A phenylalanine on a helix of the acyl carrier protein from Anaerotignum was the most distinctive residue of the target site, lying just beyond an aspartate and a serine and close to further hydrophobic and acidic side chains. A 90-residue minibinder directed at this surface was mutated, and each mutant was compared with the parent sequence, meaning the best design up to that point. All structures and effects on binding came from computational prediction, and none was measured.

Target sequence: MLTELIEMIKDTFAPEVEVTGDTAIKTDLNLDSFEIINLIGMLEDKYNIDINALDIVSLITVHDICNYIENKKLS

Starting binder sequence: PSAFEFALAGLRELAAEMRAEGFEAQFVEILKGVDGDFDPSVLVGLSPEALRRLKEFAQRAQERVPDVEEYRRAMREARDEVLREIAAEN

Modelled complex:
Amino acid sequence: MLTELIEMIKDTFAPEVEVTGDTAIKTDLNLDSFEIINLIGMLEDKYNIDINALDIVSLITVHDICNYIENKKLS
Amino acid sequence: PSAFEFALAGLRELAAEMRAEGFEAQFVEILKGVDGDFDPSVLVGLSPEALRRLKEFAQRAQERVPDVEEYRRAMREARDEVLREIAAEN
């Protein structure tokens, strides 16, 4: 999952920095408002989940996103 | 239409929708976050439908303008125009 997320981010946003699990979405990737919103929608579509607005604020790093998705997929 | 014209039309449509639902202040903060600092907690105050509309536009804009520099320039210019329009209406 982490590798898939990293590749998706690199393919979509073409970052000028290395992307790892510790990469901060907002501060390291310099994603703006609509880029962040697009990322959330892409994650929902790719993993067939719904990400509510309260959870978005806790998704700081790529690793945070990975953990969130894995927890959503567990029953 | 050009990248700018696409972005402008989309942001104008969203501005009208957000104003009609009472989310104009939140939309102003989202617009300020274009090529700038953005606090994602602003999204918490939006209805599910408003958030869905934002996601829909964000996806279409990225698909329409795949070149990152052109995308960011078009969005920044459209953001400036819509912010001026909102200020003029208030």

The first mutant changed binder Phe38 to Asn, Phe57 to Asn and Arg72 to Val. These residues had, respectively, contacted target Lys26 and Ser33, packed against target Phe34, and formed a salt bridge with target Glu35. The variant was predicted to engage the target far less strongly than the parent sequence. No reliable binding mode emerged, perhaps because two aromatic rings and a charge were removed together.

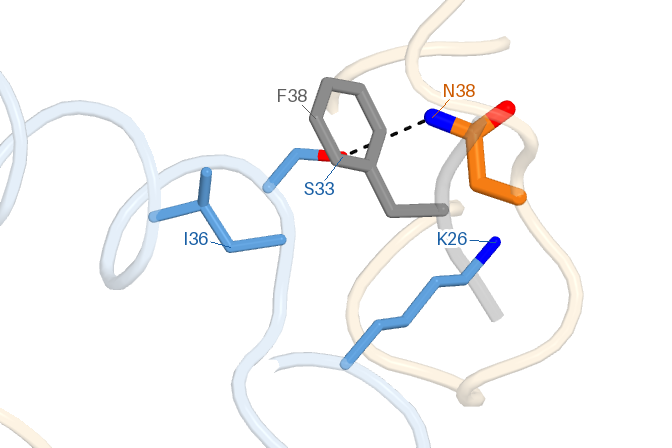
Phe38 to Asn beside target Lys26, Ser33 and Ile36, with the old side chain gray, the new one orange and target residues blue. Here and below, any dashes link polar atoms that lie close in one sampled model; the description keeps to bonds found in a majority of the models.

Binder Leu11, which lay against target Phe34 from the first helix, was next changed to Phe. Set against the parent sequence, its predicted binding was essentially indistinguishable, and it was not retained. The ring kept the same partner, while binder Gln62 and Arg72 gained hydrogen bonds to the backbones of target Thr12 and Asn30. The position apparently had room for a ring without benefiting from it.

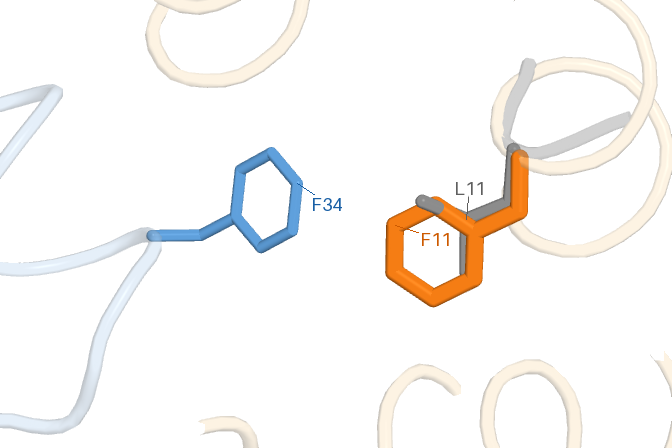
Leu11 to Phe beside target Phe34.

Another mutant combined Leu14 to Ile, Leu54 to Tyr and Arg72 to Phe. Both leucines had touched target Phe34, Leu54 also met target Ile37, and the arginine had paired with target Glu35. The combination greatly impaired predicted binding. The binder shifted, with Tyr54 keeping only Ile37 and Phe72 settling on target Phe13. Binder Ile14, Ile30 and Phe57 all lost Phe34, suggesting that the pocket around that ring had been distorted.

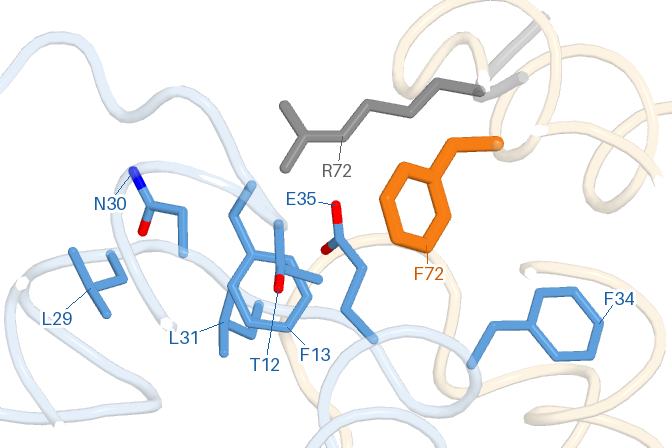
Arg72 to Phe, with target residues including Phe13, Phe34 and Glu35.

In the binder loop after the second helix, Asp35 to Gly accompanied Phe38 to Tyr. The original residues had made backbone hydrogen bonds to target Asp32 and Lys26, respectively, and Phe38 had rested on target Ser33. Compared with the parent sequence, this mutant showed no appreciable change in predicted affinity and was set aside. Both bonds survived, as backbone interactions can, and Tyr38 reached target Asp32 and Ile36 as well. The broader contact brought no evident advantage.

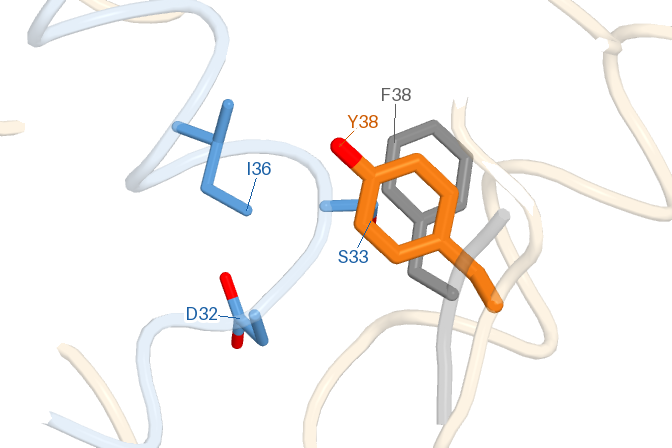
Phe38 to Tyr beside target Asp32, Ser33 and Ile36.

Leu11 to Trp, Asp37 to Glu and Leu54 to Phe altered two binder residues touching target Phe34 and the aspartate paired with target Lys26. The modelled hold on the target became looser. Trp11 still met Phe34, but Phe54 touched only target Ile37, and Glu37 lost the salt bridge. Binder Leu14, Ile30 and Val34 also left Phe34, possibly displaced by the bulkier rings.

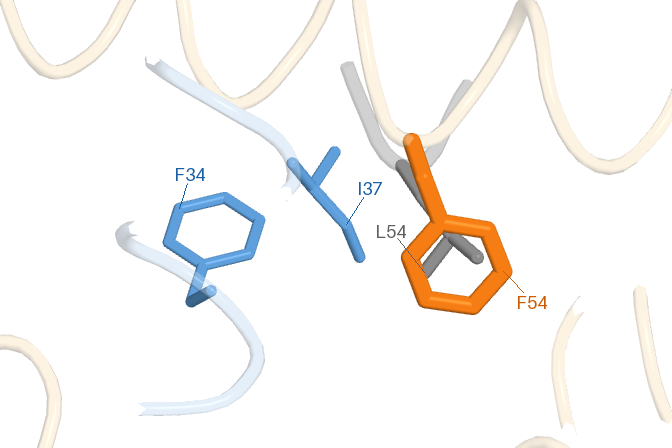
Leu54 to Phe beside target Phe34 and Ile37.

Ser41 to Pro, in the third helix, was paired with Lys55 to Arg, in the fourth. The serine had grazed target Val57, while the lysine had lain along target Ile37 and Glu44, forming a salt bridge with the latter. This variant was predicted to engage the target less strongly than its parent. Pro41 packed on Val57 and Arg55 kept the bridge, but binder Leu43 lost target Ile56 and binder Leu14 lost target Phe34. The rigid proline may have repositioned its helix, although its effect was not isolated.

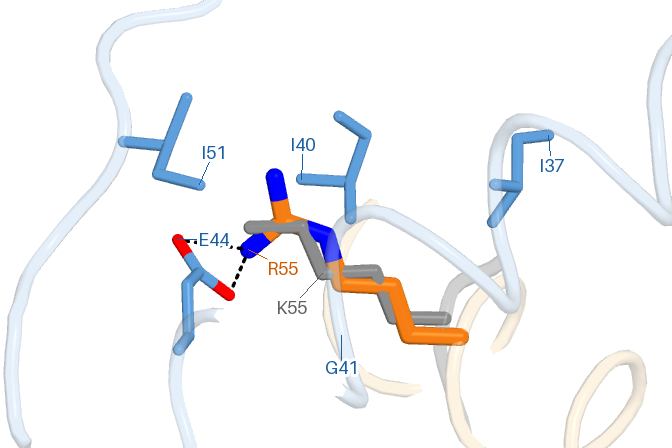
Lys55 to Arg, with target residues including Ile37 and Glu44.

Asp37 to Phe and Asp39 to Gly replaced two acidic loop residues, the first paired with target Lys26 and the second only marginally touching it. Predicted binding was inferior to that of the parent sequence. Both replacements merely brushed the lysine, and binder Leu14 and Leu54 lost target Phe34. Removing negative charge beside the lysine may have contributed, as may the flexibility of glycine.

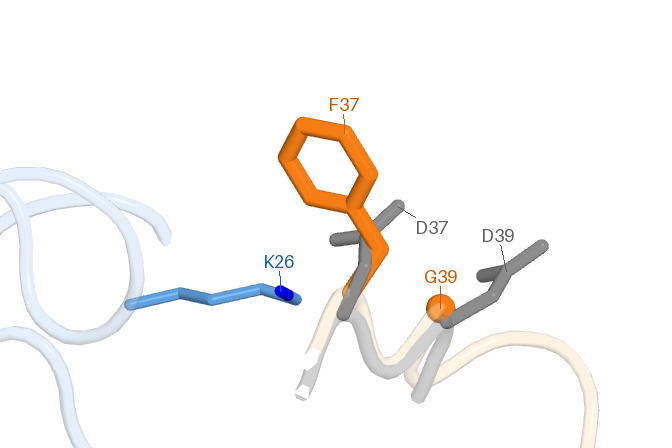
Asp37 to Phe and Asp39 to Gly beside target Lys26.

Binder Gln62, which rested on target Thr12 from the fourth helix, was changed to Arg alone. The mutation improved predicted binding and entered the parent sequence. Arg62 hydrogen-bonded to the backbone of Thr12 and packed against target Asn38. Its long side chain probably helped by spanning both residues, and its positive charge suited an acidic target.

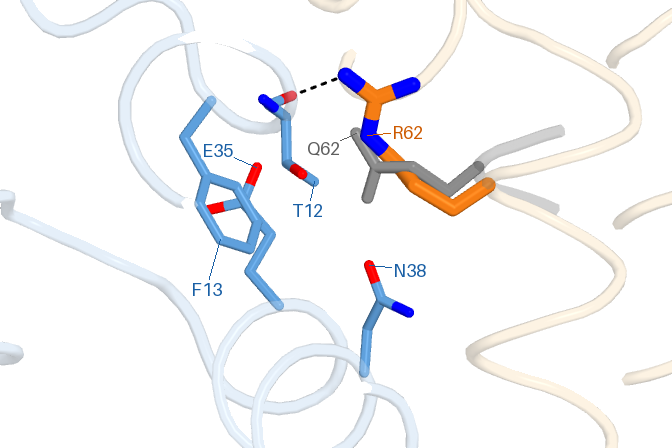
Gln62 to Arg among target Thr12, Phe13, Glu35 and Asn38.

The following mutant changed Leu31 to Arg and Leu54 to Phe. Leu31 had been at the fringe of target Phe34, whereas Leu54 had packed on both that ring and target Ile37. Relative to the new parent, the binder showed a large loss of predicted affinity. No dependable placement on the target was found. A charge beside the hydrophobic pocket and a ring within it were both plausible causes.

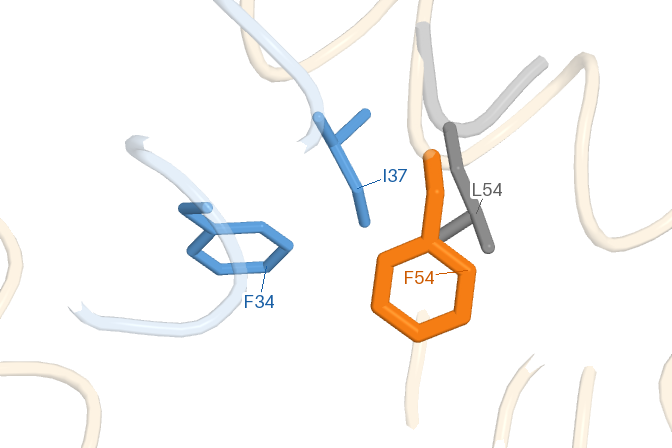
Leu54 to Phe, from the mutant also carrying Leu31 to Arg, beside target Phe34 and Ile37.

Leu11 to His, Gly36 to Ala and Ala58 to Gly were then combined. The leucine had touched target Phe34, the glycine had skimmed target Asp32, and the alanine had fitted against target Ile37 and Asn38. The computed hold was looser. Ala36 reached target Thr27, but His11 and Gly58 retained only glancing contacts, and binder Ile30 and Val34 lost Phe34. A more polar residue at 11 and a missing methyl group at 58 probably thinned the hydrophobic packing.

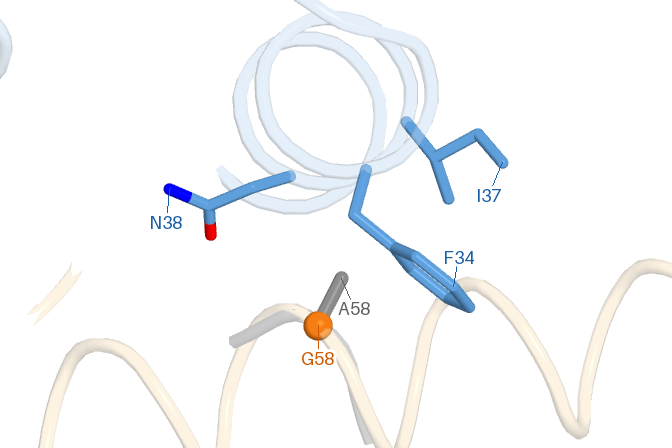
Ala58 to Gly beside target Phe34, Ile37 and Asn38.

A further mutant carried Gly33 to Ala, Glu56 to Arg and Ala87 to Glu. Only the glycine had made steady contact, through a backbone hydrogen bond to target Ser33. This variant was predicted to engage the target more strongly and became the parent sequence. Ala33 kept the bond, while Arg56 and Glu87 made no steady contact. The loop exchanged partners: binder Gly36 bonded to the backbone of target Leu31 and binder Phe38 reached target Ile36, as binder Val34 and Asp35 lost their hydrogen bonds. Alanine may have favored this loop shape, but the credit could not be assigned to one mutation.

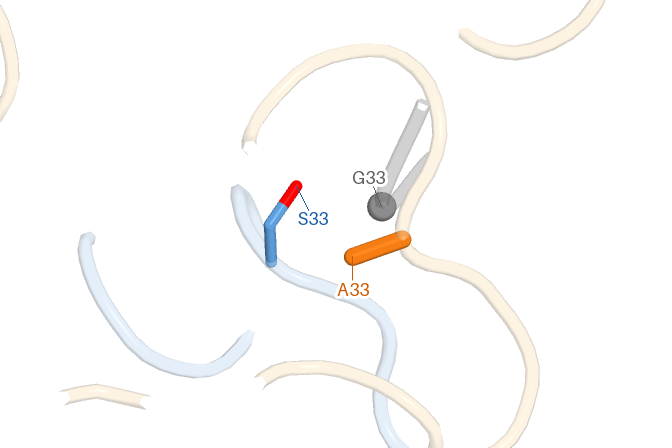
Gly33 to Ala beside target Ser33.

Gln59 to Arg was tested with Asp80 to Arg. The glutamine had hydrogen-bonded to target Asp45 and the backbone of target Gly41, while Asp80 had no steady partner. Predicted binding was superior to the parent's, and both mutations were carried forward. Arg59 formed a salt bridge with Asp45 and lay across target Gly41 and Met42. This pairing offered a likely explanation, although Arg80, without steady contact, could also have helped by making the binder more positive.

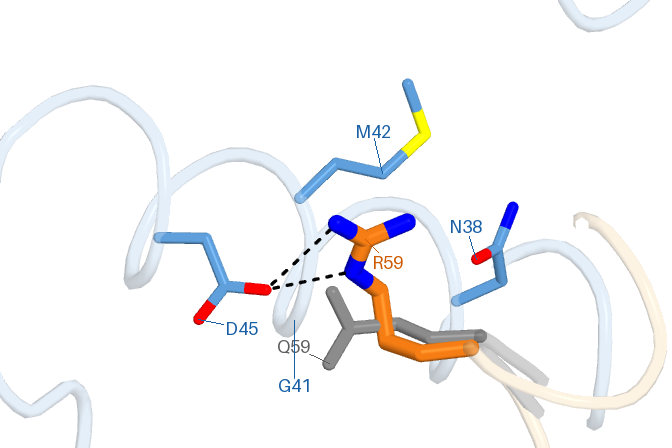
Gln59 to Arg among target Asn38, Gly41, Met42 and Asp45.

Leu11 to Ile, Ile30 to His and Met75 to Ile changed three binder residues surrounding target Phe34, of which Ile30 also made a backbone hydrogen bond to target Ser33. Together they severely impaired predicted binding. All three replacements still touched Phe34, and His30 bonded to Ser33 and reached target Ile37, so the contacts did not explain the loss. A polar ring and differently branched side chains may simply have fitted the pocket less well.

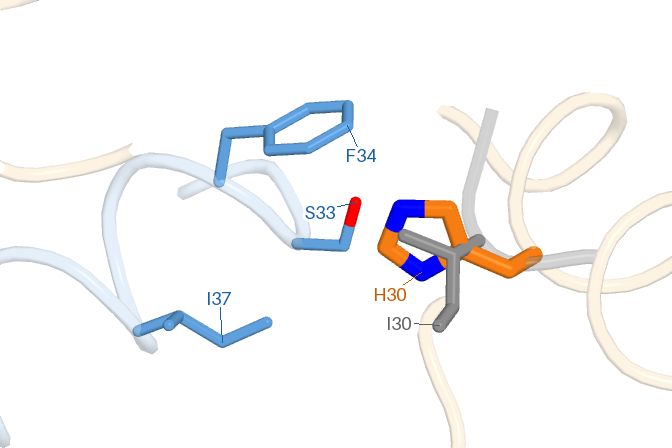
Ile30 to His beside target Ser33, Phe34 and Ile37.

Asp35 to Gln and Arg62 to His replaced a loop residue lightly touching target Asn30, Leu31 and Asp32, and the arginine spanning target Thr12 and Asn38. The mutant showed lower predicted affinity than its parent. Gln35 packed on Asn30, and His62 kept both neighbors but lost the hydrogen bond to Thr12. Backbone bonds from binder Ala33 to target Ser33 and from binder Arg72 to target Phe13 also disappeared. Histidine probably lacked the reach and charge of arginine.

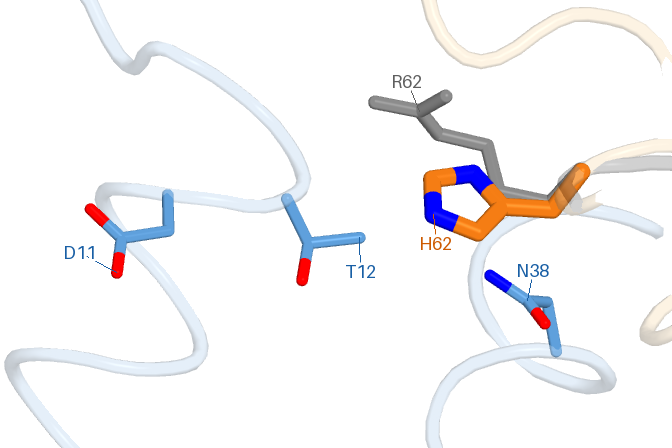
Arg62 to His beside target Asp11, Thr12 and Asn38.

Phe38 to Asp, Leu51 to Lys and Arg59 to Gln altered residues that had, respectively, covered target Ser33 and Ile36, touched target Ala53, and paired with target Asp45. The modelled hold became much looser. Asp38 contacted target Lys26 instead, Lys51 remained on Ala53, and Gln59 reverted to hydrogen bonding. Binder Ile30, Ala33 and Gly36 lost their backbone bonds to the target, suggesting that the ring at 38 had supported the loop, although the other mutations may have shared responsibility.

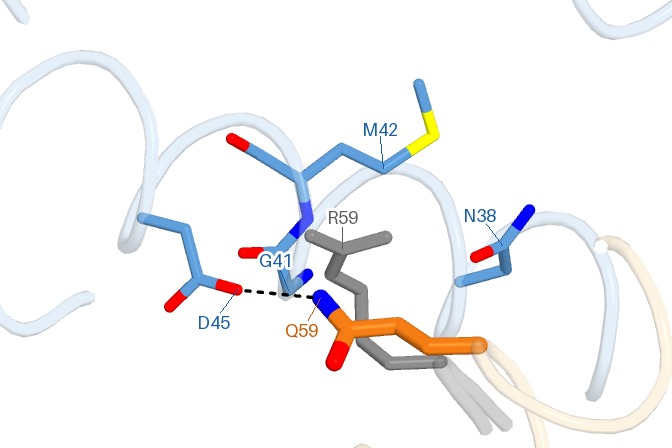
Arg59 to Gln among target Asn38, Gly41, Met42 and Asp45.

Ile30 to Leu, Asp35 to Asn and Leu43 to Ala were also combined. Ile30 had contacted target Ser33 and Phe34, Asp35 had skirted the target loop, and Leu43 had packed on target Ile56. The variant was predicted to engage the target less strongly than the parent sequence. Leu30 kept its backbone bond but lost Phe34, Asn35 remained peripheral, and Ala43 only brushed target Ala53. Lost hydrophobic packing at both sites was the likely cause.

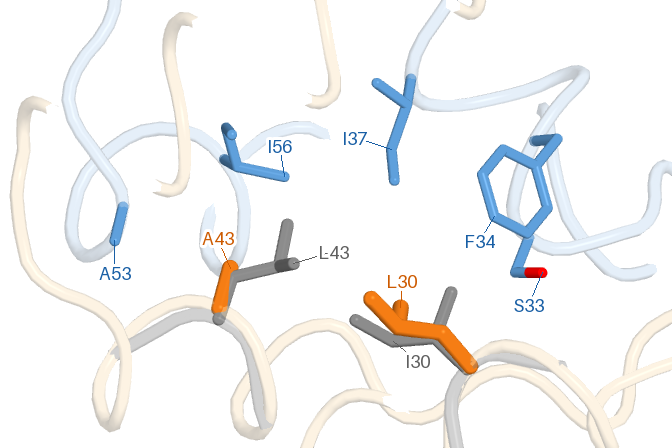
Ile30 to Leu and Leu43 to Ala, with target Ser33, Phe34, Ile37, Ala53 and Ile56.

The best design overall therefore carried Gly33 to Ala, Glu56 to Arg, Gln59 to Arg, Gln62 to Arg, Asp80 to Arg and Ala87 to Glu. Its predicted binding was far better than that of the starting binder, and its interface was modelled with confidence.

Final binder sequence: PSAFEFALAGLRELAAEMRAEGFEAQFVEILKAVDGDFDPSVLVGLSPEALRRLKRFARRARERVPDVEEYRRAMREARREVLREIEAEN

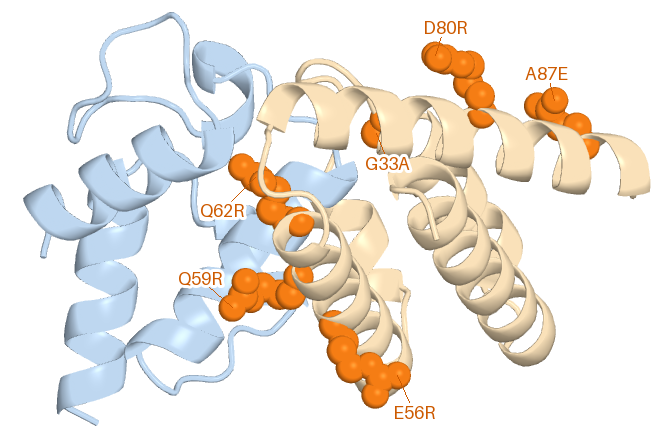
The final complex, with the target pale blue, the binder pale orange and side chains differing from the start as orange spheres.

The predictions favored a close hydrophobic enclosure of target Phe34 by binder Leu11, Ile30, Leu54, Phe57 and Met75, with the small Ala58 against target Ile37 and Asn38. Binder Leu43, Val44 and Leu51 extended this surface over target Ala53, Leu54 and Ile56. In the binder loop, Ala33 and Gly36 supplied backbone bonds to target Ser33 and Leu31, beside a ring at 38 that could be Phe or Tyr.

Around this core, the predictions favored long, positively charged side chains. Binder Lys55 paired with target Glu44, Arg59 with target Asp45, Arg72 with target Glu35, and Arg76 and Arg79 with target Asp32, while Arg62 reached the backbone of target Thr12. The changes to avoid, all inferred from combined mutations, were aromatic rings at binder position 54, polar residues in the Phe34 pocket, small polar residues at 38, shortened side chains at 43 or 58, and removal of the arginines at 59, 62 or 72.